# Fitting a nanobody to a cyanovirin-N domain

How do you grip a protein surface that mixes aromatic rings with amides, hydroxyls and methyl groups? Burying the nonpolar parts is generally favorable, but polar groups that lose their water need new hydrogen-bond partners. That is the problem posed by this site on a cyanovirin-N domain-containing protein from Scleroderma citrinum Foug A.

The target sequence, possibly one domain of the protein, is: MHLFSTSVSLILAALSTLAANLAFTGGCQYTSLSGSVLYATCQRTDGSNVSTSIDLNQCVANTNGNLFCSQNGNYSATCSGCGLSANAGYLVCTCNDYNQAGQSASIELDQCLTNSDGNLTC

The starting binder, a 118-residue nanobody, is: EVQLVESGGGLVQPGGSLRLSCAASGYTSSILFMGWYRQAPGKGREFVAAIPRDLPPDYADSVKGRFTISRDNSKNTVYLQMNSLRAEDTAVYYCAALVVGASSSYYWGQGTQVTVSS

Predicted complex (target, then binder):
């Protein structure tokens, strides 16, 4: 493991540095969800980090118990029990289907959000 | 708020067709989807079809292939084309709209009767 891990770690570190630069071009670290407002630390183009937030009701909708990216989708009107997944990469809710029965739903936040020089947008 | 006005119900023989219309008015820019539900006497309201703002139409299994929902791009009007009608399609059909920021998440029309009988 050490030799393979060392070689993989060097390649992963180089790929992680390149992937971190690419992910950090779009990349934020999502930190918490308060109501529908997502808080994050995002990297600006100059490399500095800033605290930012966005109301996910501007970005996410529920239809038939499925979350998806949609401008002003107001998902929280028909979803409840919402939070971030353990790795903070997903919004996880119980959302009403067409028969108004609750369904487990999640969406990867990176599908909907863009880092614009430290500001979250959708 | 949103108002929904249905039309097009009636009496039809089995195998026949009807076209329902639902015109939405008011704050229609806040509608996420429009759709149709139905309720037969003594039964619960069941989903029939929906046309979301940002997704393809969706249908209950019982009507797939026979019913088609569509939307007029210039109007907030949806249509339900019902073909190959059967006695079990007899119900009051309700238009519904899911509205962002309303005190109620769903708005309903008054209902229009569809009766399929010989």
């Amino acid at each position: 493991m050490h030799l393979f891990s060392t070689s993989v770690s060097l390649i992963l570190a180089a790929l992680s540095t390149l992937a971190a630069n690419l992910a950090f071009t779009g990349g934020c670290q999502y930190t918490s969800l308060s109501g529908s407002v997502l808080y994050a630390t995002c990297q600006r183009t100059d490399g500095s980090n800033v605290s930012t937030s966005i109301d996910l009701n501007q970005c996410v909708a529920n239809t038939n118990g499925n979350l998806f990216c949609s401008q002003n989708g107001n998902y929280s009107a028909t979803c409840s029990g919402c939070g971030l997944s353990a790795n903070a990469g997903y919004l996880v809710c119980t959302c009403n289907d067409y028969n108004q029965a609750g369904q487990s739903a999640s969406i990867e936040l990176d599908q909907c959000l863009t880092n614009s020089d430290g500001n979250l947008t959708c | 708020e949103v108002q929904l006005v249905e039309s097009g119900g009636g009496l039809v023989q089995p195998g026949g067709s009807l076209r329902l219309s639902c015109a939405a008015s008011g704050y229609t820019s806040s509608i996420l989807f429009m759709g149709w539900y139905r309720q037969a006497p003594g039964k619960g309201r069941e989903f029939v079809a929906a046309i979301p703002r940002d997704l393809p139409p969706d249908y209950a299994d019982s009507v797939k292939g026979r019913f088609t929902i569509s939307r007029d791009n210039s109007k907030n009007t949806v249509y339900l084309q019902m073909n190959s009608l059967r006695a079990e399609d007899t119900a009051v059909y309700y238009c519904a709209a899911l509205v962002v920021g309303a005190s109620s998440s769903y708005y309903w029309g008054q209902g229009t009767q569809v009766t399929v009988s010989s």

Numbering runs sequentially along each chain and follows no antibody scheme. Every structure and binding outcome here is computed rather than measured.

At the start, binder residues F33, Y37, F47, A50 and D58 gather around target Y98. CDR2 also meets target T63, F68, S70 and Q71, while CDR3 reaches target N74, T78 and Q100. Each candidate is built from, and compared with, the incumbent, the best design so far.

## F33A and D54N

Is F33A with D54N worth synthesizing for tighter binding? No, it is predicted to bind worse. In the incumbent, F33 rests against target Y98 and D54 hydrogen-bonds to target S70. The candidate has no reliable pose. Losing the aromatic ring is a plausible cause, but the two changes cannot be separated.

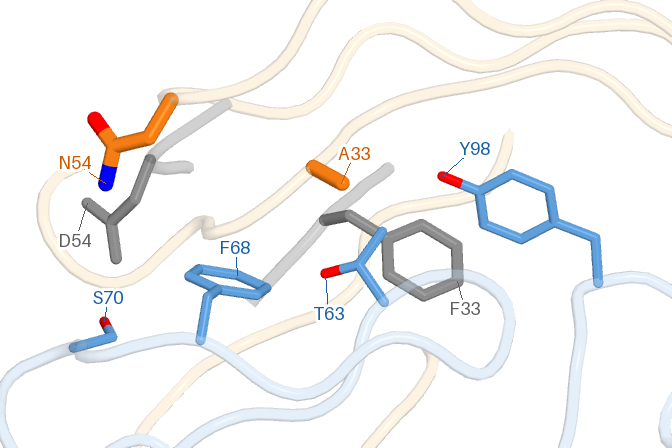
F33A and D54N near target T63, F68, S70 and Y98, with old side chains gray, new ones orange and target residues blue. In every panel, a dashed line is a polar contact in that particular model; the text counts only contacts that most of the models share.

## S104A

Does binding drop with S104A? No, predicted binding climbs sharply. The CDR3 serine has no steady partner, whereas alanine settles against target A77, although binder L98 loses its packing against target T78. Methyl against methyl probably suits this helical patch better than a hydroxyl that must shed water. This candidate becomes the incumbent.

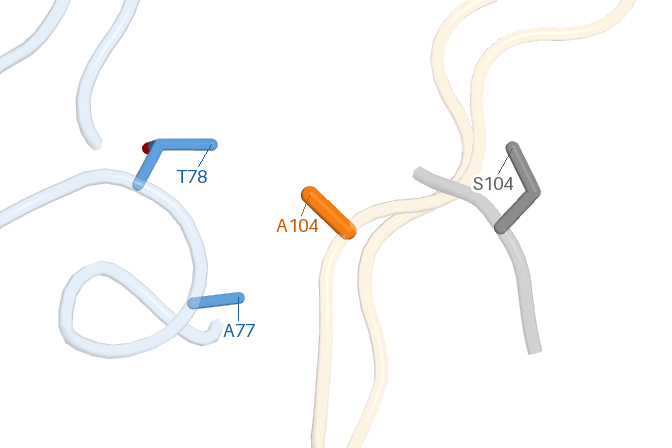
S104A beside target A77 and T78, with the old binder laid onto the new pose.

## D54G, G101T and A102R

Do D54G, G101T and A102R send binding up, down or nowhere? Up, in the prediction. Glycine gives up the contacts of D54 with target F68 and S70, and binder R53 also loses its hydrogen bond to that serine. Binder positions 101 and 102 only graze the target, before and after. The contacts do not explain the gain, but all three changes carry forward.

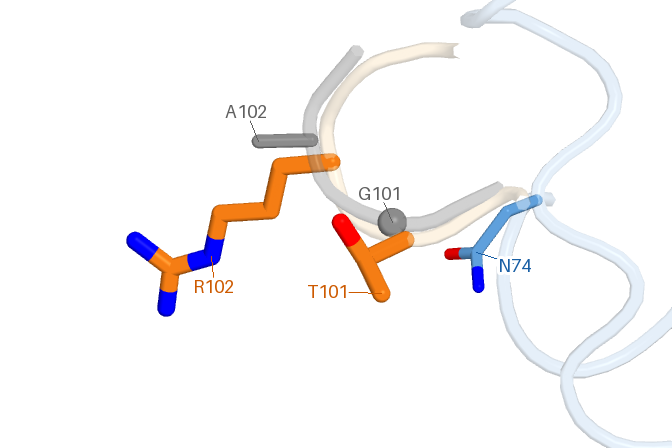
G101T and A102R near target N74.

## F33R and L55E

After F33R and L55E, how well does the nanobody bind? Far less well, by prediction, and it cannot be placed with confidence. The incumbent's F33 lies against target Y98, and its L55 against target T63 and F68. Both changes put charge where nonpolar side chains pack, which probably makes burial costly.

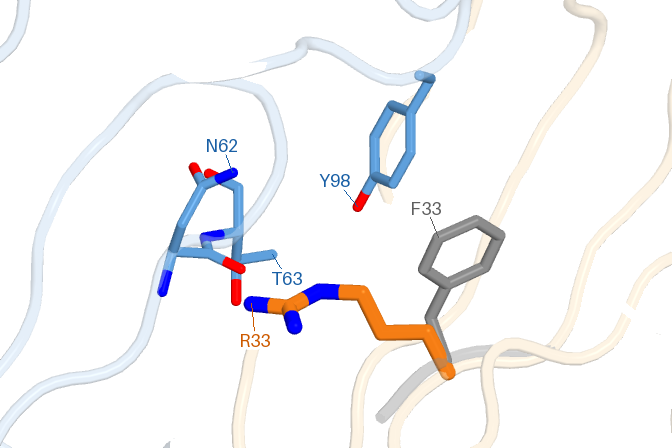
F33R near target N62, T63 and Y98, with the candidate laid onto the incumbent's pose.

## A104L

Does A104L make a stronger binder than the incumbent? No, it is predicted to be much weaker. Alanine fits against target A77, but with leucine no dependable pose emerges. Both are nonpolar, so size is the likely problem: this spot seems to have room for a methyl group and little more.

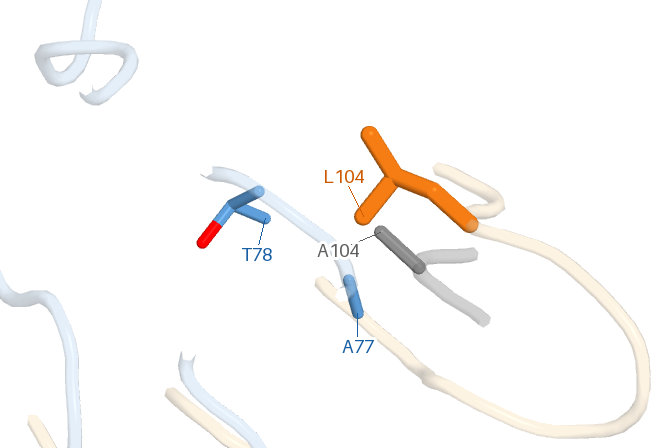
A104L beside target A77 and T78.

## P52M

Would you expect P52M to destabilize the complex? Yes, the modelled complex is much less stable. Methionine still touches target T63, as proline does, but the pose shifts. Binder D58 loses the hydrogen bond it now makes to target Y98, and binder V100 leaves target N74. Compact, rigid proline may hold CDR2 in a shape that lets the rest fit.

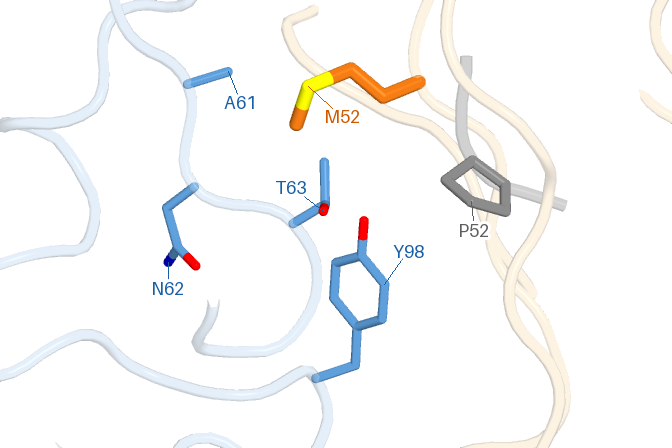
P52M among target A61, N62, T63 and Y98.

## F33M and V100I

If you want tighter binding, is F33M with V100I worth making? No, it is expected to bind far worse, and its placement is uncertain. Methionine removes the flat ring that meets target Y98, while isoleucine enlarges a valine already touching target N74 and A77. Either could spoil the fit, even though both preserve nonpolar character.

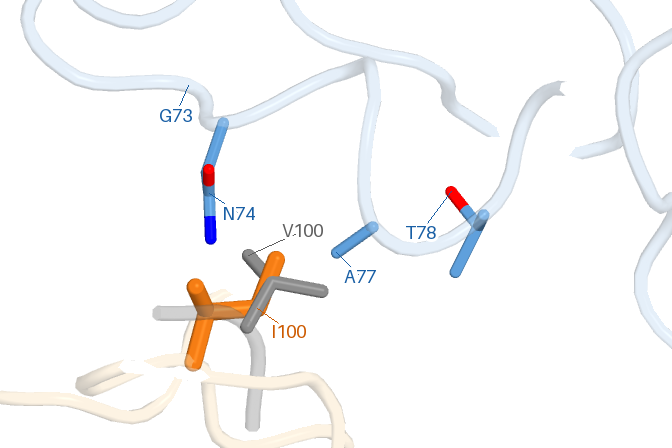
V100I near target G73, N74, A77 and T78.

## S30G and L32N

Do S30G and L32N lower binding? No, computed binding rises. In CDR1, leucine only brushes target N62 and T63, whereas asparagine hydrogen-bonds to the backbone of the former and to the latter residue. Binder V100 loses its contact with target A77, and position 30 has no steady partner either way. The new bonds may explain the gain, though glycine could contribute through loop shape. Both changes join the incumbent.

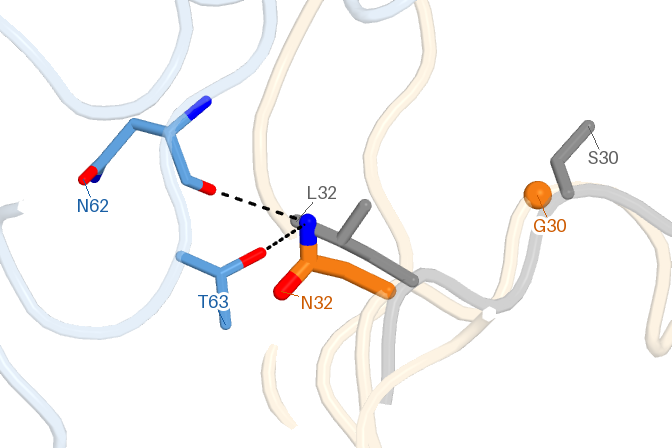
S30G and L32N with target N62 and T63.

## A50L and T101Y

Is binding up, down or flat with A50L and T101Y? Down, and by a large predicted margin. Leucine keeps the contact with target Y98, but tyrosine loses the hydrogen bond from the T101 backbone to target N74. Binder N32 also lets go of the target N62 backbone. Added bulk at either position may nudge the loops out of alignment.

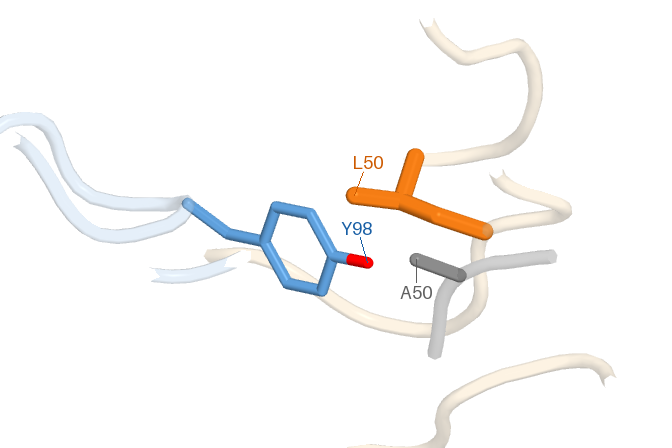
A50L beside target Y98.

## N32T, R102W and Y106N

How well does the nanobody bind after N32T, R102W and Y106N? Much less well, the prediction says, with no trustworthy pose. Threonine may be too short to reach target N62 and T63, tryptophan puts a bulky ring near target A77, and asparagine removes the ring lying against target Q100. Any of these could contribute.

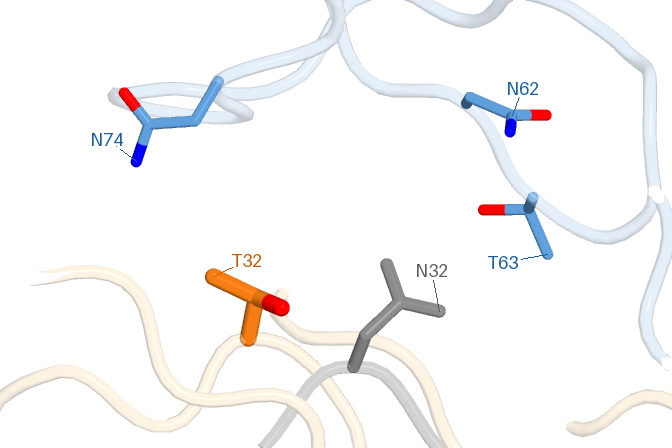
N32T near target N62, T63 and N74.

## V100Y, T101G and R102A

Do V100Y, T101G and R102A give a stronger binder than the incumbent? No, predicted binding is far weaker, and the pose is unresolved. The incumbent meets target N74 through the V100 side chain and the T101 backbone. Positions 101 and 102 revert here to their starting residues, while tyrosine may crowd the space that valine fills. Their shares of the loss are unknown.

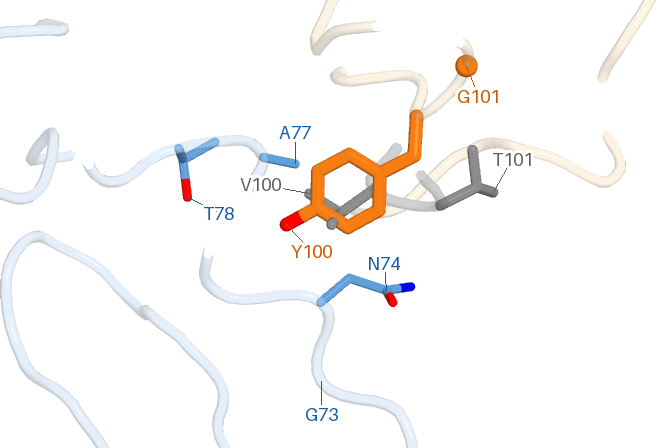
V100Y and T101G near target G73, N74, A77 and T78.

## L55Y

Should L55Y destabilize the complex? Yes, it is predicted to. Leucine spans target T63 and F68, whereas tyrosine keeps only F68. Offering one aromatic ring to another can look attractive, but branched leucine apparently fits this pair of residues better.

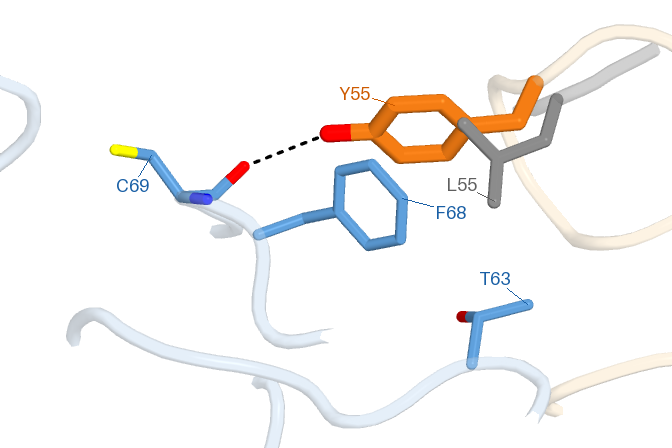
L55Y beside target T63, F68 and C69.

## D58N

Is D58N worth synthesizing for a tighter grip? No, its predicted binding is far worse. Aspartate both touches target Y98 and hydrogen-bonds to it, while asparagine keeps only the packing. The two are nearly the same size, which points to chemistry: a carboxylate is a stronger acceptor than an amide for a donor such as the tyrosine hydroxyl.

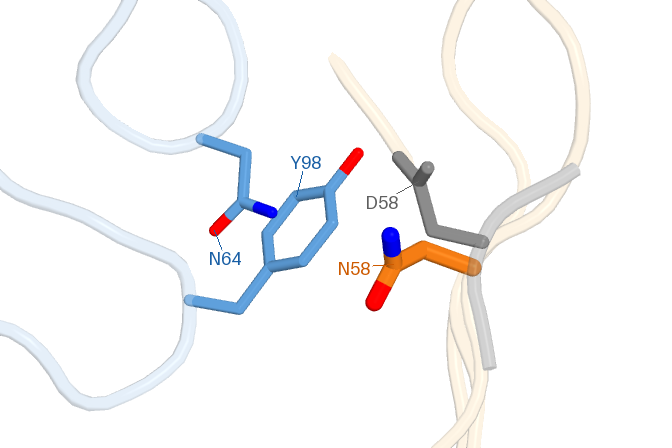
D58N near target N64 and Y98.

## P52T and L55R

Does binding fall with P52T and L55R? Yes, steeply in the model. Threonine keeps the contact with target T63 and adds a hydrogen bond to target Y98, and arginine still lies against target T63 and F68. However, binder N32 loses its bond to the target N62 backbone. A looser loop or a partly buried charge may outweigh the new bond.

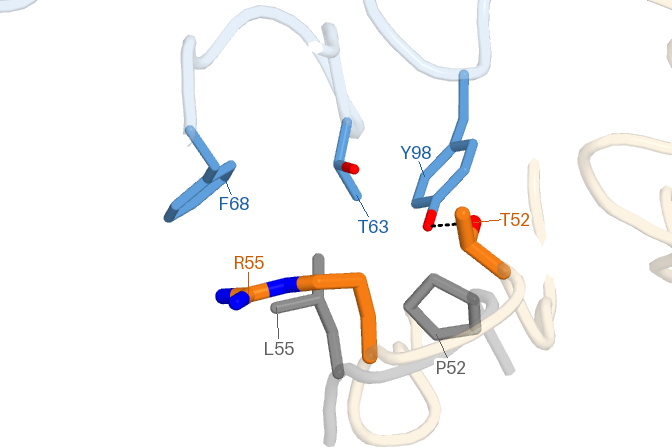
P52T and L55R with target T63, F68 and Y98.

## L55V, L98H and S103L

Up, down or flat: what do L55V, L98H and S103L do to binding? It goes far down in the prediction, leaving no credible pose. Valine may be too short to span target T63 and F68. The incumbent's L98 and S103 only skim target T78 and A77, respectively, but their replacements could also disturb CDR3.

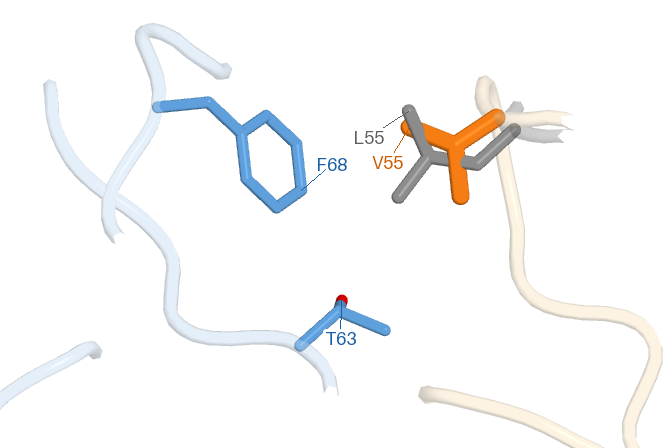
L55V beside target T63 and F68.

## D58F and A104V

After D58F and A104V, how well does the binder hold on? Far less well, as modelled, and its position is uncertain. Phenylalanine cannot supply the aspartate's hydrogen bond to target Y98, and valine adds bulk against target A77. Both echo earlier single changes at these positions, so both plausibly hurt.

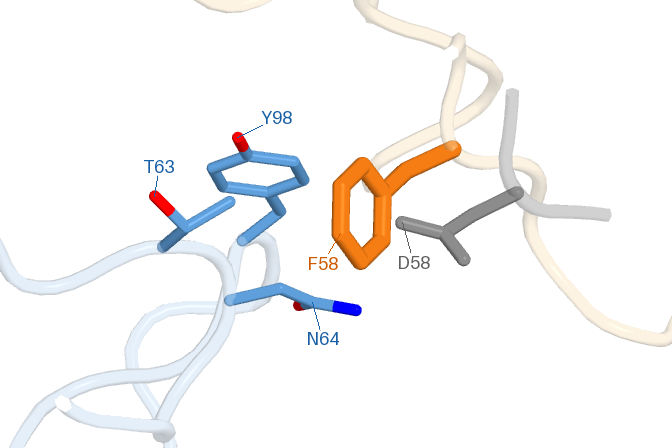
D58F near target T63, N64 and Y98.

## P52Y, A104V and Y106Q

Is the candidate with P52Y, A104V and Y106Q stronger than the incumbent? No, it is computed to be much weaker, with no settled pose. Larger side chains replace compact ones facing target T63 and A77, and the ring against target Q100 disappears. Crowding is a reasonable guess, though no change is isolated.

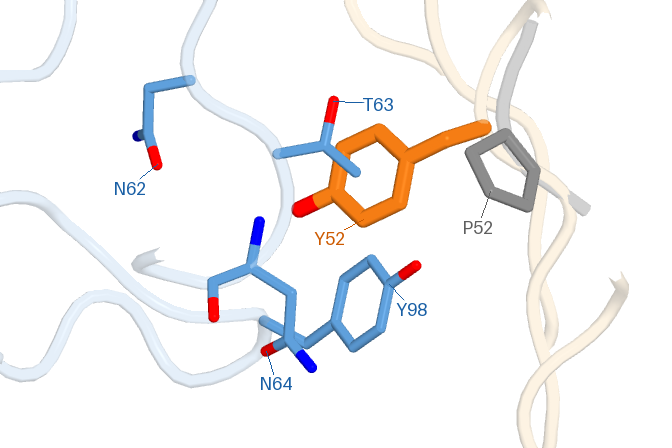
P52Y near target N62, T63, N64 and Y98, with the candidate laid onto the incumbent's pose.

## T101N

Would you expect T101N to destabilize the complex? No, predicted stability stays about the same. The binder's backbone hydrogen bond to target N74 fades to light contact with target N74 and A77, while binder V100 regains its packing against target A77. These effects may cancel. The incumbent keeps threonine.

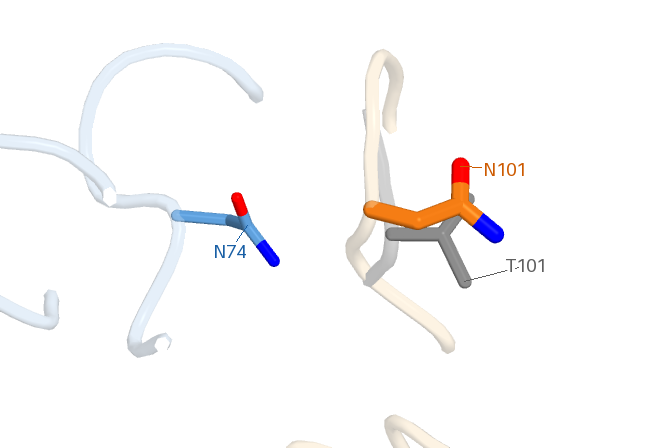
T101N beside target N74.

## L55S, A104R and Y106W

Are L55S, A104R and Y106W worth combining for tighter binding? No, the candidate is expected to bind far worse, and it has no reliable placement. Serine offers little nonpolar surface to target T63 and F68, arginine probably overfills the space by target A77, and tryptophan enlarges the ring facing target Q100. The blame cannot be divided among them.

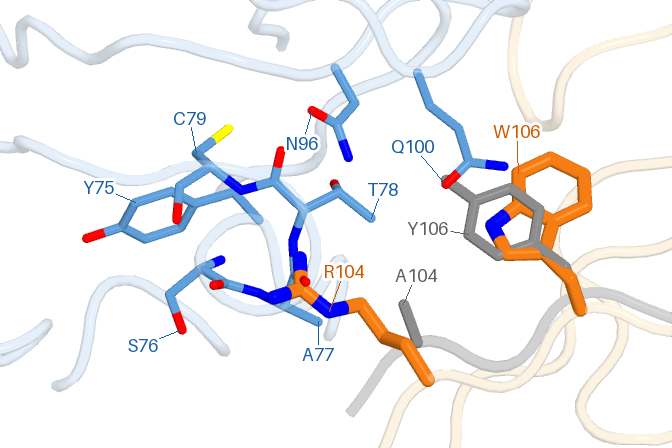
A104R and Y106W near target A77, T78, Q100 and their neighbors, with the candidate laid onto the incumbent's pose.

## The resulting design

The best design overall emerges from the S30G and L32N step and also carries D54G, G101T, A102R and S104A. It is predicted to bind far better than the starting nanobody, and its interface is modelled with confidence.

Its sequence is: EVQLVESGGGLVQPGGSLRLSCAASGYTSGINFMGWYRQAPGKGREFVAAIPRGLPPDYADSVKGRFTISRDNSKNTVYLQMNSLRAEDTAVYYCAALVVTRSASYYWGQGTQVTVSS

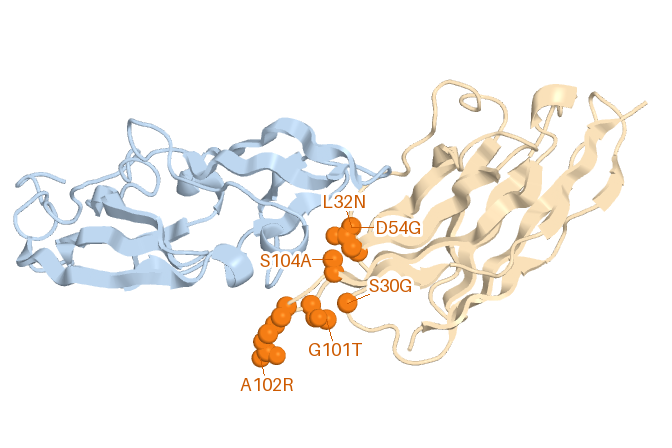
The whole final complex, with the target pale blue, the binder pale orange and side chains that differ from the start as orange spheres.

## What this target wants from a binder

The predictions favor a largely aromatic cradle for target Y98, built from binder F33, Y37, F47 and a small A50, with Y37 bonding to the target backbone and a carboxylate at 58 bonding to the tyrosine. The case for D58 rests on a single change. F33 and A50 are changed only alongside other residues, and Y37 and F47 are untested.

Around target N62, T63 and F68, they favor a hydrogen-bonding asparagine at binder position 32, adopted together with G30, plus a rigid proline at 52 and a nonpolar leucine at 55. In CDR3, the clearest preference is alanine at 104 against target A77. Binder V100 and T101 meet target N74, with asparagine tolerated at 101, and binder Y106 lies against target Q100.

The predictions argue against enlarging A104, replacing P52, neutralizing D58 or putting tyrosine at 55. Less directly, they discourage removing the rings at 33 and 106, or making position 55 short or charged. Overall, they favor close-fitting nonpolar groups and well-placed hydrogen bonds over added bulk.